Interface mutations in a minibinder against a SiaC family protein

The target was a bacterial SiaC family regulatory phosphoprotein domain-containing protein.

Target sequence: MDRLQLPQTERSPLVDFDFDRQQLRLEGESYPEDAAAFFGPLIAALDRYLERLRAEPPASALIVDLRLAYFNSSSAKAFMNIFQRLEAAARDGIEVRVNWHYQTDDETMMEFGEDFREDFQAARFELCVFD

Starting binder, 84 residues: RKEFNLRAALDALRAAPPGSRAARQAAFEIFRIIFFAENDPEPFPLSPENKGLLGEVIEELERRGFFRDDPAFYEMLERQLARA

Co-folded model of the target and the binder:
Amino acid sequence: MDRLQLPQTERSPLVDFDFDRQQLRLEGESYPEDAAAFFGPLIAALDRYLERLRAEPPASALIVDLRLAYFNSSSAKAFMNIFQRLEAAARDGIEVRVNWHYQTDDETMMEFGEDFREDFQAARFELCVFD
Amino acid sequence: RKEFNLRAALDALRAAPPGSRAARQAAFEIFRIIFFAENDPEPFPLSPENKGLLGEVIEELERRGFFRDDPAFYEMLERQLARA
Repeated sequence: MDRLQLPQTERSPLVDFDFDRQQLRLEGESYPEDAAAFFGPLIAALDRYLERLRAEPPASALIVDLRLAYFNSSSAKAFMNIFQRLEAAARDGIEVRVNWHYQTDDETMMEFGEDFREDFQAARFELCVFD
Repeated sequence: RKEFNLRAALDALRAAPPGSRAARQAAFEIFRIIFFAENDPEPFPLSPENKGLLGEVIEELERRGFFRDDPAFYEMLERQLARA
């Protein structure tokens, strides 16, 4: 599948879905004016990719990195939809690791990660602090 | 619990200067509490006290302009208020 790259804008995160390397990344702030228009294509691409992995399970993990500084309600719902897909893939036997990056002084972002982590049983969800 | 954490976040928002990073952080903490309450199979506890608290939260967030770019957040709070 083609690598999907979107640059960071004032209202939308950097997106880097490197499907061949099994490395997915979201970074920055996310409050797009039209969340469905922004996330819909990303989630559709993720769905197609995960079906490919189910058909031919890889030996190495799918690595997902989220380094978010802020996000609105519609973005949080999109992340939940993405996480549900990642957990389902892990329940189907794909090794999935999700890294939730938060800045040292950002207690709310850490607690968001703790709350999201409770939804993962098969996939590995880790909280990763940075300065 | 959720209602205790929500009162603390509202107090922090009220104490923060308008437009400050502290105000944004307090509003984001309120958002976190409400987002996970909406998506939690265990509902936000029903009580007149929680209904009053949710009303105060909505009023303060609106006064400070936090719903302008996030109408879905307002809708989530209204749903929680209707349940409380």

All structures and binding effects described here were predicted by computer, and none was measured.

The first trial changed binder phenylalanine 36 to methionine and scored about level with the starting design, which remained the incumbent. From helix 2, Phe36 had rested against target Phe112, Asp115 and Phe116, whereas methionine reached only the first two. Binder Arg24 also lost its contacts, and binder Phe31 left target Ala76. A flexible nonpolar chain apparently covered enough of this patch to stand in for the ring.

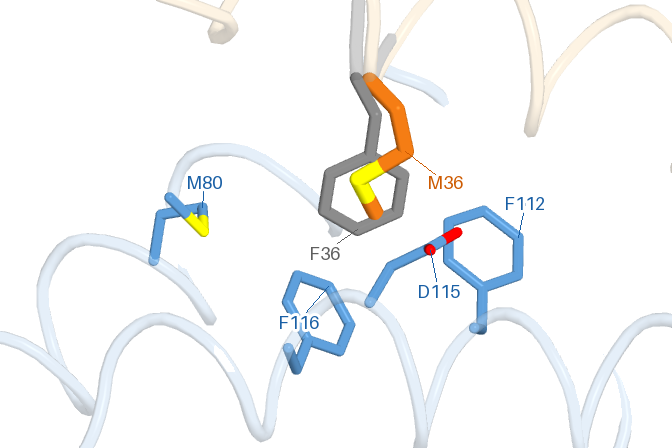
Phenylalanine 36 to methionine, with the old side chain in gray, the new one in orange, and target Met80, Phe112, Asp115 and Phe116 in blue. Here and below, any dashes link polar atoms that lie close in one sampled model; the description keeps to bonds found in a majority of the models.

Mutating binder aspartate 70 to arginine put the design far below the incumbent. Asp70, in a loop, had nestled against target Asn72 and Ser73, hydrogen bonding to both the backbone and the side chain of that serine. Arginine instead bonded to target Thr108, with the binder in a different pose. A long hydrogen bond donor probably could not replace a short acceptor.

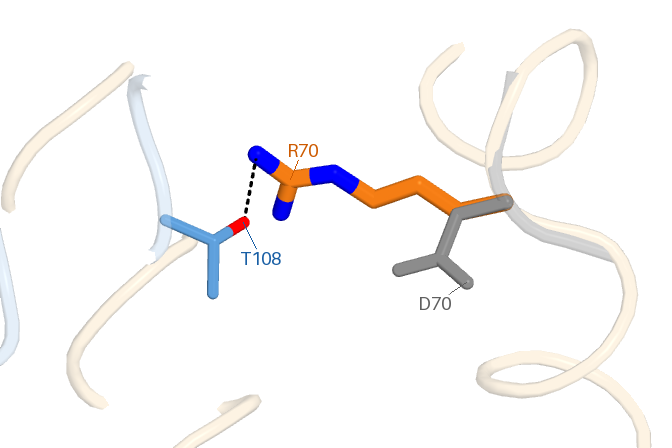
Aspartate 70 to arginine, with target Thr108 and the old binder laid onto the new pose.

Binder aspartate 70 to leucine also scored far below the incumbent. Leucine still touched target Ser73, but both hydrogen bonds were gone and the binder again docked differently. Because leucine roughly shares aspartate's branched shape, the result suggested that the polar carboxylate was what the site needed.

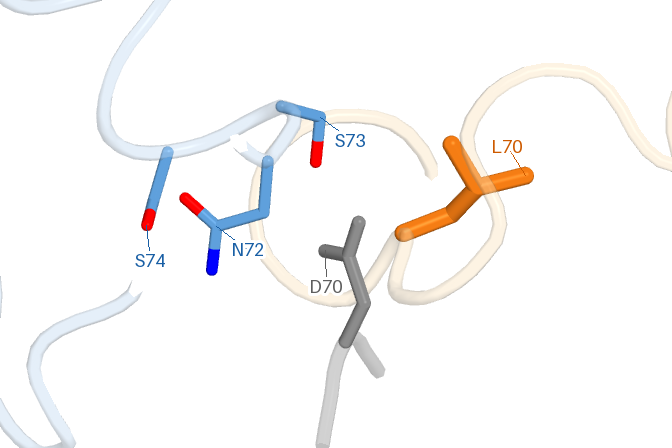
Aspartate 70 to leucine, beside target Asn72, Ser73 and Ser74.

In helix 4 of the binder, phenylalanine 73 to leucine scored above the incumbent and was carried forward. The backbone of Phe73 had formed a hydrogen bond with target Ser73, while Leu73 only grazed that residue. These contacts did not explain the gain.

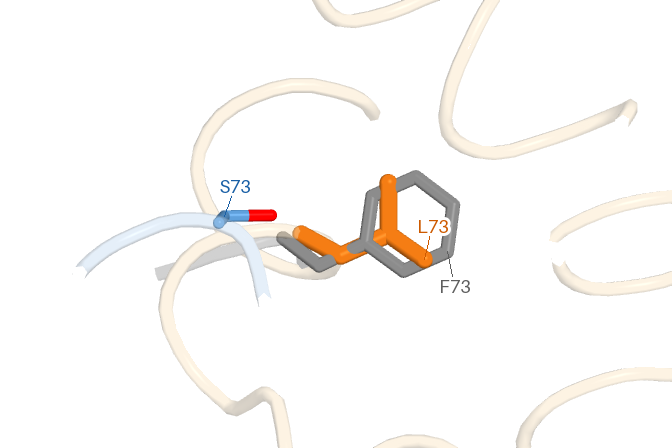
Phenylalanine 73 to leucine, shown with target Ser73.

With Leu73 in place, binder glutamate 29 to aspartate scored below the incumbent. Glu29, on helix 2, had hydrogen bonded to target Thr108 despite lying near the like charge of target Glu111. Aspartate stayed against the threonine and near that charge but lost the bond, plausibly because it is one carbon shorter.

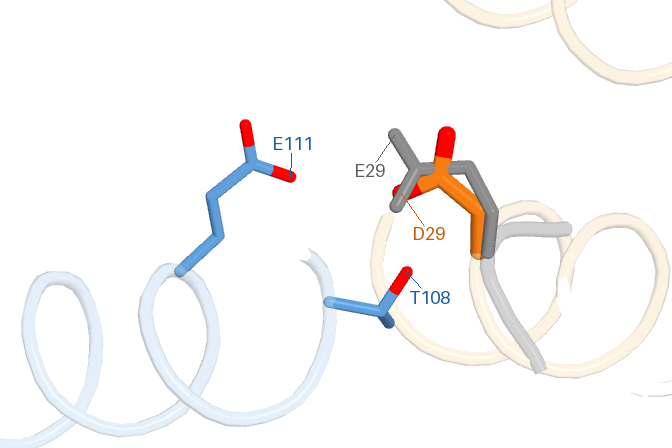
Glutamate 29 to aspartate, near target Thr108 and Glu111.

The next trial, binder glutamate 29 to histidine, likewise came in below the incumbent. Histidine removed the negative charge beside target Glu111, but it scarcely met either that residue or target Thr108. Any relief from repulsion seemed to be worth less than the lost hydrogen bond.

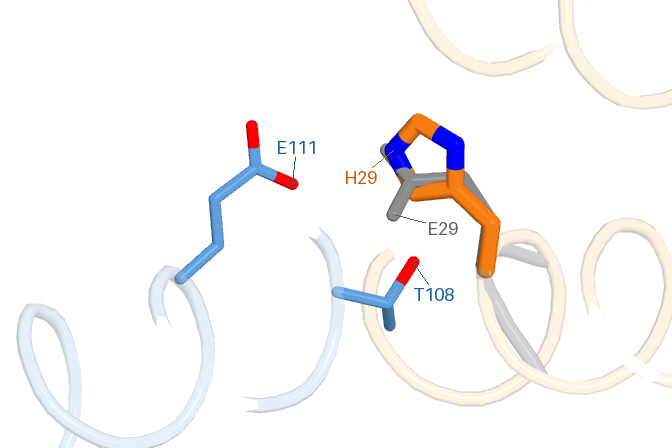
Glutamate 29 to histidine, with target Thr108 and Glu111.

Changing binder phenylalanine 31 to tyrosine gave a design that scored below the incumbent. This helix 2 ring had lain against target Phe71, Asn72, Ser73 and Phe112, and tyrosine kept only faint contact with Phe71, Ser73 and Phe112. There may have been too little room for the added hydroxyl, which also found no hydrogen bond partner on the target.

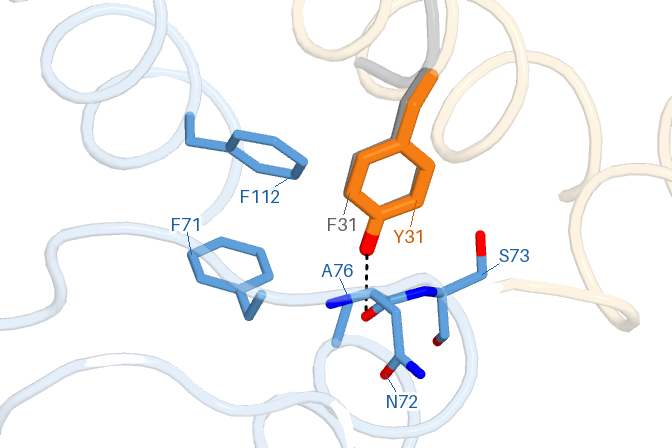
Phenylalanine 31 to tyrosine, among target Phe71, Asn72, Ser73, Ala76 and Phe112.

Binder methionine 76 to tyrosine, in helix 4, scored below the incumbent. Methionine had only brushed target Ser73, and tyrosine made no lasting contact with the target. So small a change at the interface left the drop unexplained.

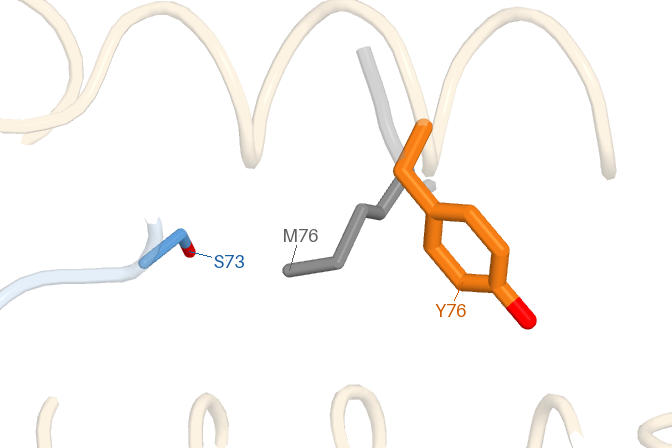
Methionine 76 to tyrosine, shown with target Ser73.

The mutation of binder phenylalanine 28 to histidine roughly tied with the incumbent and was not kept. Phe28 had extended from helix 2 onto target Tyr70, Phe71, Thr108, Met109 and Phe112. Histidine held all of these but Met109 and added a hydrogen bond to the backbone of Phe71, while binder Phe35 lost touch with target Phe116. The flat ring and new bond may together have offset the reduced packing.

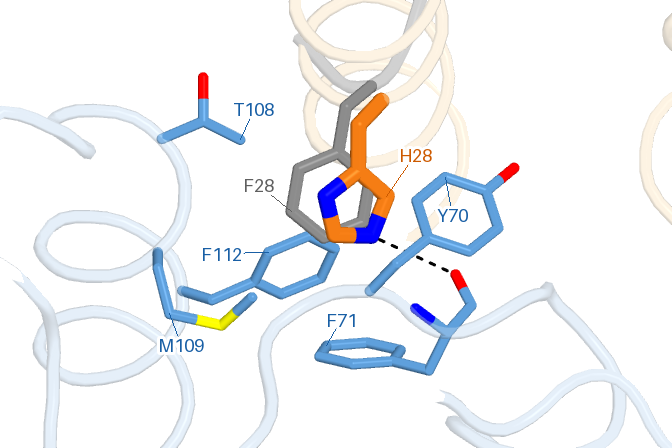
Phenylalanine 28 to histidine, with target Tyr70, Phe71, Thr108, Met109 and Phe112.

Back in the binder's loop, aspartate 70 to tyrosine scored far below the incumbent. The new ring leaned on the target's own Tyr70 and hydrogen bonded to it, giving up target Asn72 and Ser73. Neighboring binder Asp69 also lost its contact with target Tyr31 and its backbone bond to target Asn72, suggesting that the bulky side chain had displaced the loop.

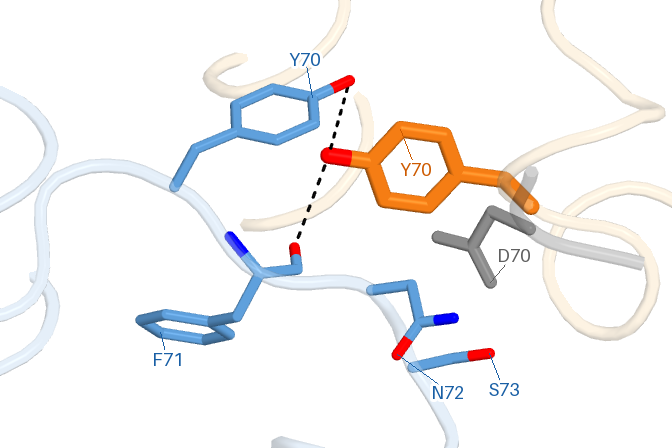
Aspartate 70 to tyrosine, alongside target Tyr70, Phe71, Asn72 and Ser73.

Binder proline 43 to arginine scored above the incumbent and joined Leu73 in the design carried forward. Pro43, in a loop after helix 2, had made no consistent target contact. Arginine lay along target Glu118, hydrogen bonded to its backbone and formed a salt bridge with target Asp119. Binder Asn39 and Phe44 gained contacts with target Met80 and Asp115, respectively, although binder Asp40 came near the like charge of Asp119. A long, positive side chain probably suited this acidic stretch, and removing proline may also have let the loop adjust.

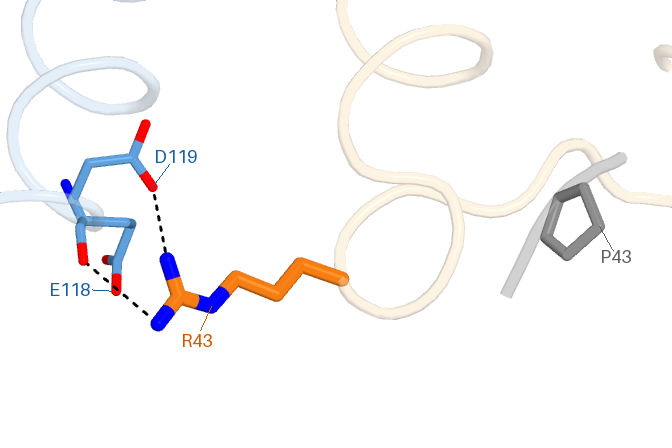
Proline 43 to arginine, with target Glu118 and Asp119 and the old binder laid onto the new pose.

Binder phenylalanine 28 to leucine scored below this new incumbent. Leucine retained target Tyr70, Phe71, Thr108 and Phe112 but lost Met109. Among other shifts, binder Arg32 left target Thr108, while binder Arg1 and Arg43 gained salt bridges to target Glu118 and Asp115. Histidine had also lost Met109 without a clear penalty, so leucine's lack of a flat ring or a compensating hydrogen bond was the likelier cause.

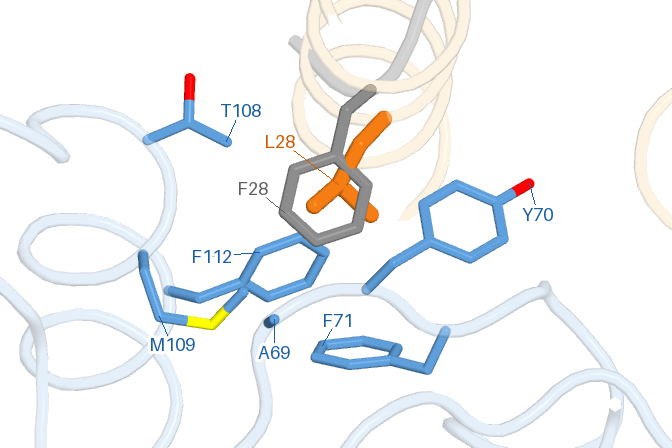
Phenylalanine 28 to leucine, with target Ala69, Tyr70, Phe71, Thr108, Met109 and Phe112.

Taking binder phenylalanine 35 to tyrosine left the design far below the incumbent. From helix 2, Phe35 had fitted against target Ala76, Lys77, Met80 and Phe116. Tyrosine touched target Phe112 instead, and binder Asn39 lost contact with Met80. This largely nonpolar site appeared unable to accommodate a hydroxyl, which is costly to bury without a partner.

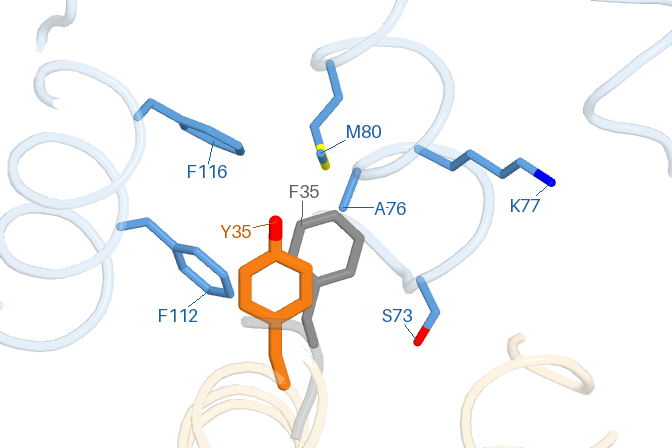
Phenylalanine 35 to tyrosine, among target Ser73, Ala76, Lys77, Met80, Phe112 and Phe116.

Earlier in the same binder helix, arginine 24 to isoleucine scored below the incumbent. Arg24 had no persistent target contact in that incumbent, and isoleucine merely skimmed target Tyr70. Binder Arg43 traded its bond to the backbone of target Glu118 for a salt bridge with target Asp115, and binder Asn39 left target Met80. The local contacts offered no clear explanation, though isoleucine could not form the salt bridge to target Glu29 seen in the starting design.

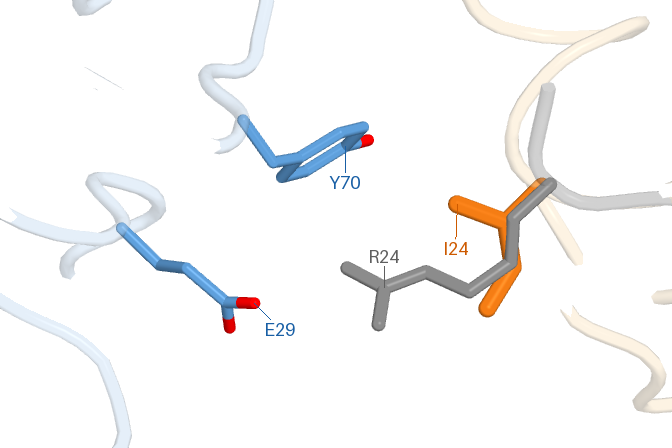
Arginine 24 to isoleucine, near target Glu29 and Tyr70.

A trial of binder phenylalanine 35 to glutamate scored below the incumbent. Glutamate abandoned target Ala76, Lys77, Met80 and Phe116 and hardly reached target Phe112. The binder shifted, bringing its Arg24 against target Tyr31 and Tyr70 but separating its Arg32 and Phe36 from target Asp115 and Phe116, respectively. As with tyrosine, a polar group seemed poorly suited to this site, although the contacts did not show why glutamate cost less.

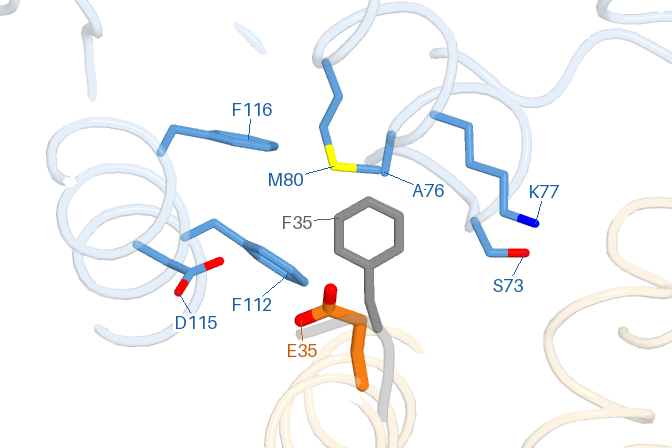
Phenylalanine 35 to glutamate, with target Ser73, Ala76, Lys77, Met80, Phe112, Asp115 and Phe116.

With binder glutamate 29 changed to leucine, the design scored far below the incumbent. Glutamate had both touched and hydrogen bonded to target Thr108, whereas leucine made only glancing contact there and at target Glu111. All three replacements at this position had lost the bond, which pointed to a need for both reach and a polar tip.

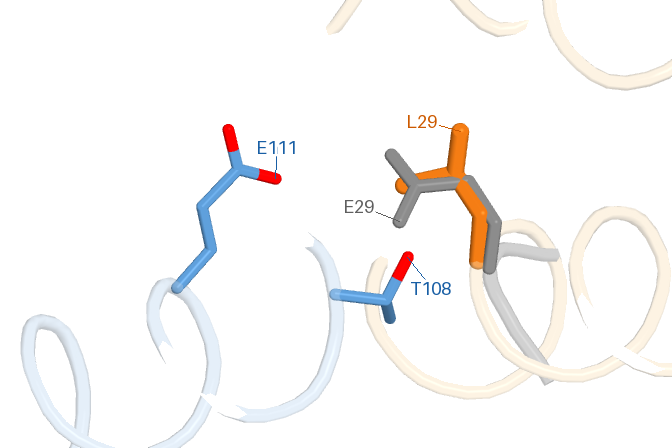
Glutamate 29 to leucine, beside target Thr108 and Glu111.

Binder aspartate 70 to histidine scored far below the incumbent. The hold on target Asn72 and Ser73 gave way to a slight touch on target Tyr70, and farther off, binder Arg43 lost its bond to the backbone of target Glu118. Every substitute for Asp70 had forfeited the paired hydrogen bonds to Ser73, which made them a likely anchor for the loop.

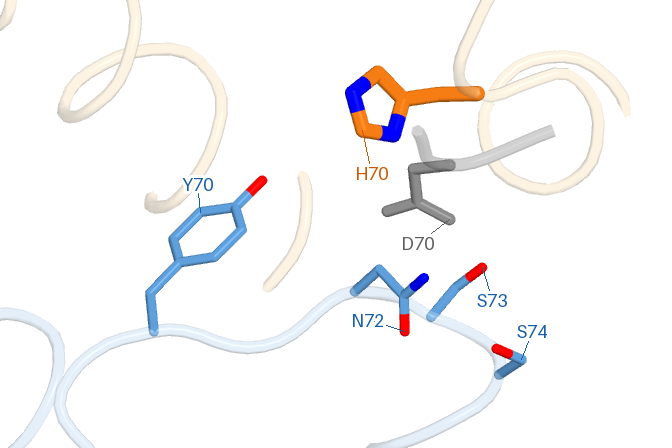
Aspartate 70 to histidine, with target Tyr70, Asn72, Ser73 and Ser74.

Mutating binder phenylalanine 31 to alanine produced a design that scored far above the incumbent and replaced it. Alanine gave up the ring's contacts with target Phe71, Asn72 and Phe112 and only grazed Ser73. Elsewhere, binder Gln25 gained a hydrogen bond to target Asp106, and binder Ala72 settled against target Ser73 and Ser74. The ring may have propped the two proteins apart despite its contacts, an inference that also fitted the drop with the larger tyrosine.

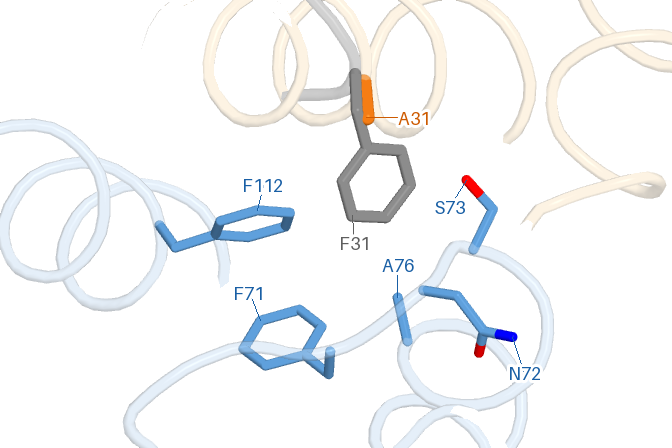
Phenylalanine 31 to alanine, among target Phe71, Asn72, Ser73, Ala76 and Phe112.

The best design overall combined phenylalanine 73 to leucine, proline 43 to arginine and phenylalanine 31 to alanine. It scored far above the starting design, and its interface was predicted with confidence.

Final binder: RKEFNLRAALDALRAAPPGSRAARQAAFEIARIIFFAENDPERFPLSPENKGLLGEVIEELERRGFFRDDPALYEMLERQLARA

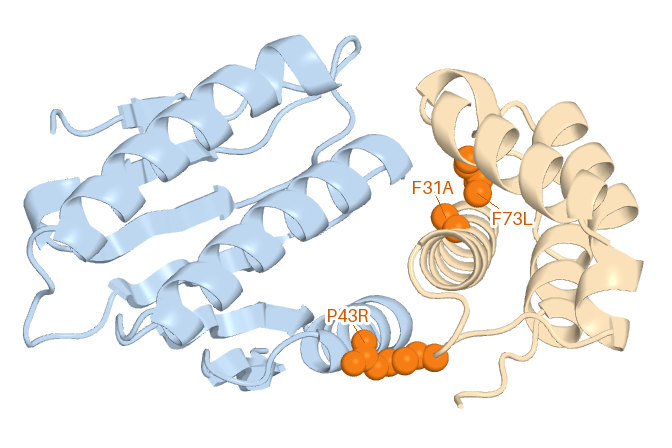
The whole final complex, with the target in pale blue, the binder in pale orange and the side chains that differ from the start as orange spheres.

Taken together, the predictions favored a binder that laid rings from helix 2 onto the target's nonpolar surface, with a small residue between them. Binder position 28 did best with phenylalanine or histidine against target Tyr70, Phe71 and Phe112, and position 35 with phenylalanine against target Ala76, Met80 and Phe116. Binder position 36 accepted phenylalanine or methionine, while position 31 strongly preferred alanine to a ring. Leucine was favored at binder position 73 for reasons that remained unclear.

Around that core, the predictions favored precise hydrogen bonds, from binder Asp70 to target Ser73 and from binder Glu29 to target Thr108. They also favored arginine at binder position 43, facing target Glu118 and Asp119, and at position 24, which paired with target Glu29 in the final model. Binder Arg32 bridged target Glu111 and Asp115 but was never varied. For predicted binding, the changes to avoid in the binder were replacing Asp70 or Glu29, adding polarity at 35, putting bulk at 31, removing the ring at 28, and placing isoleucine at 24 or tyrosine at 76.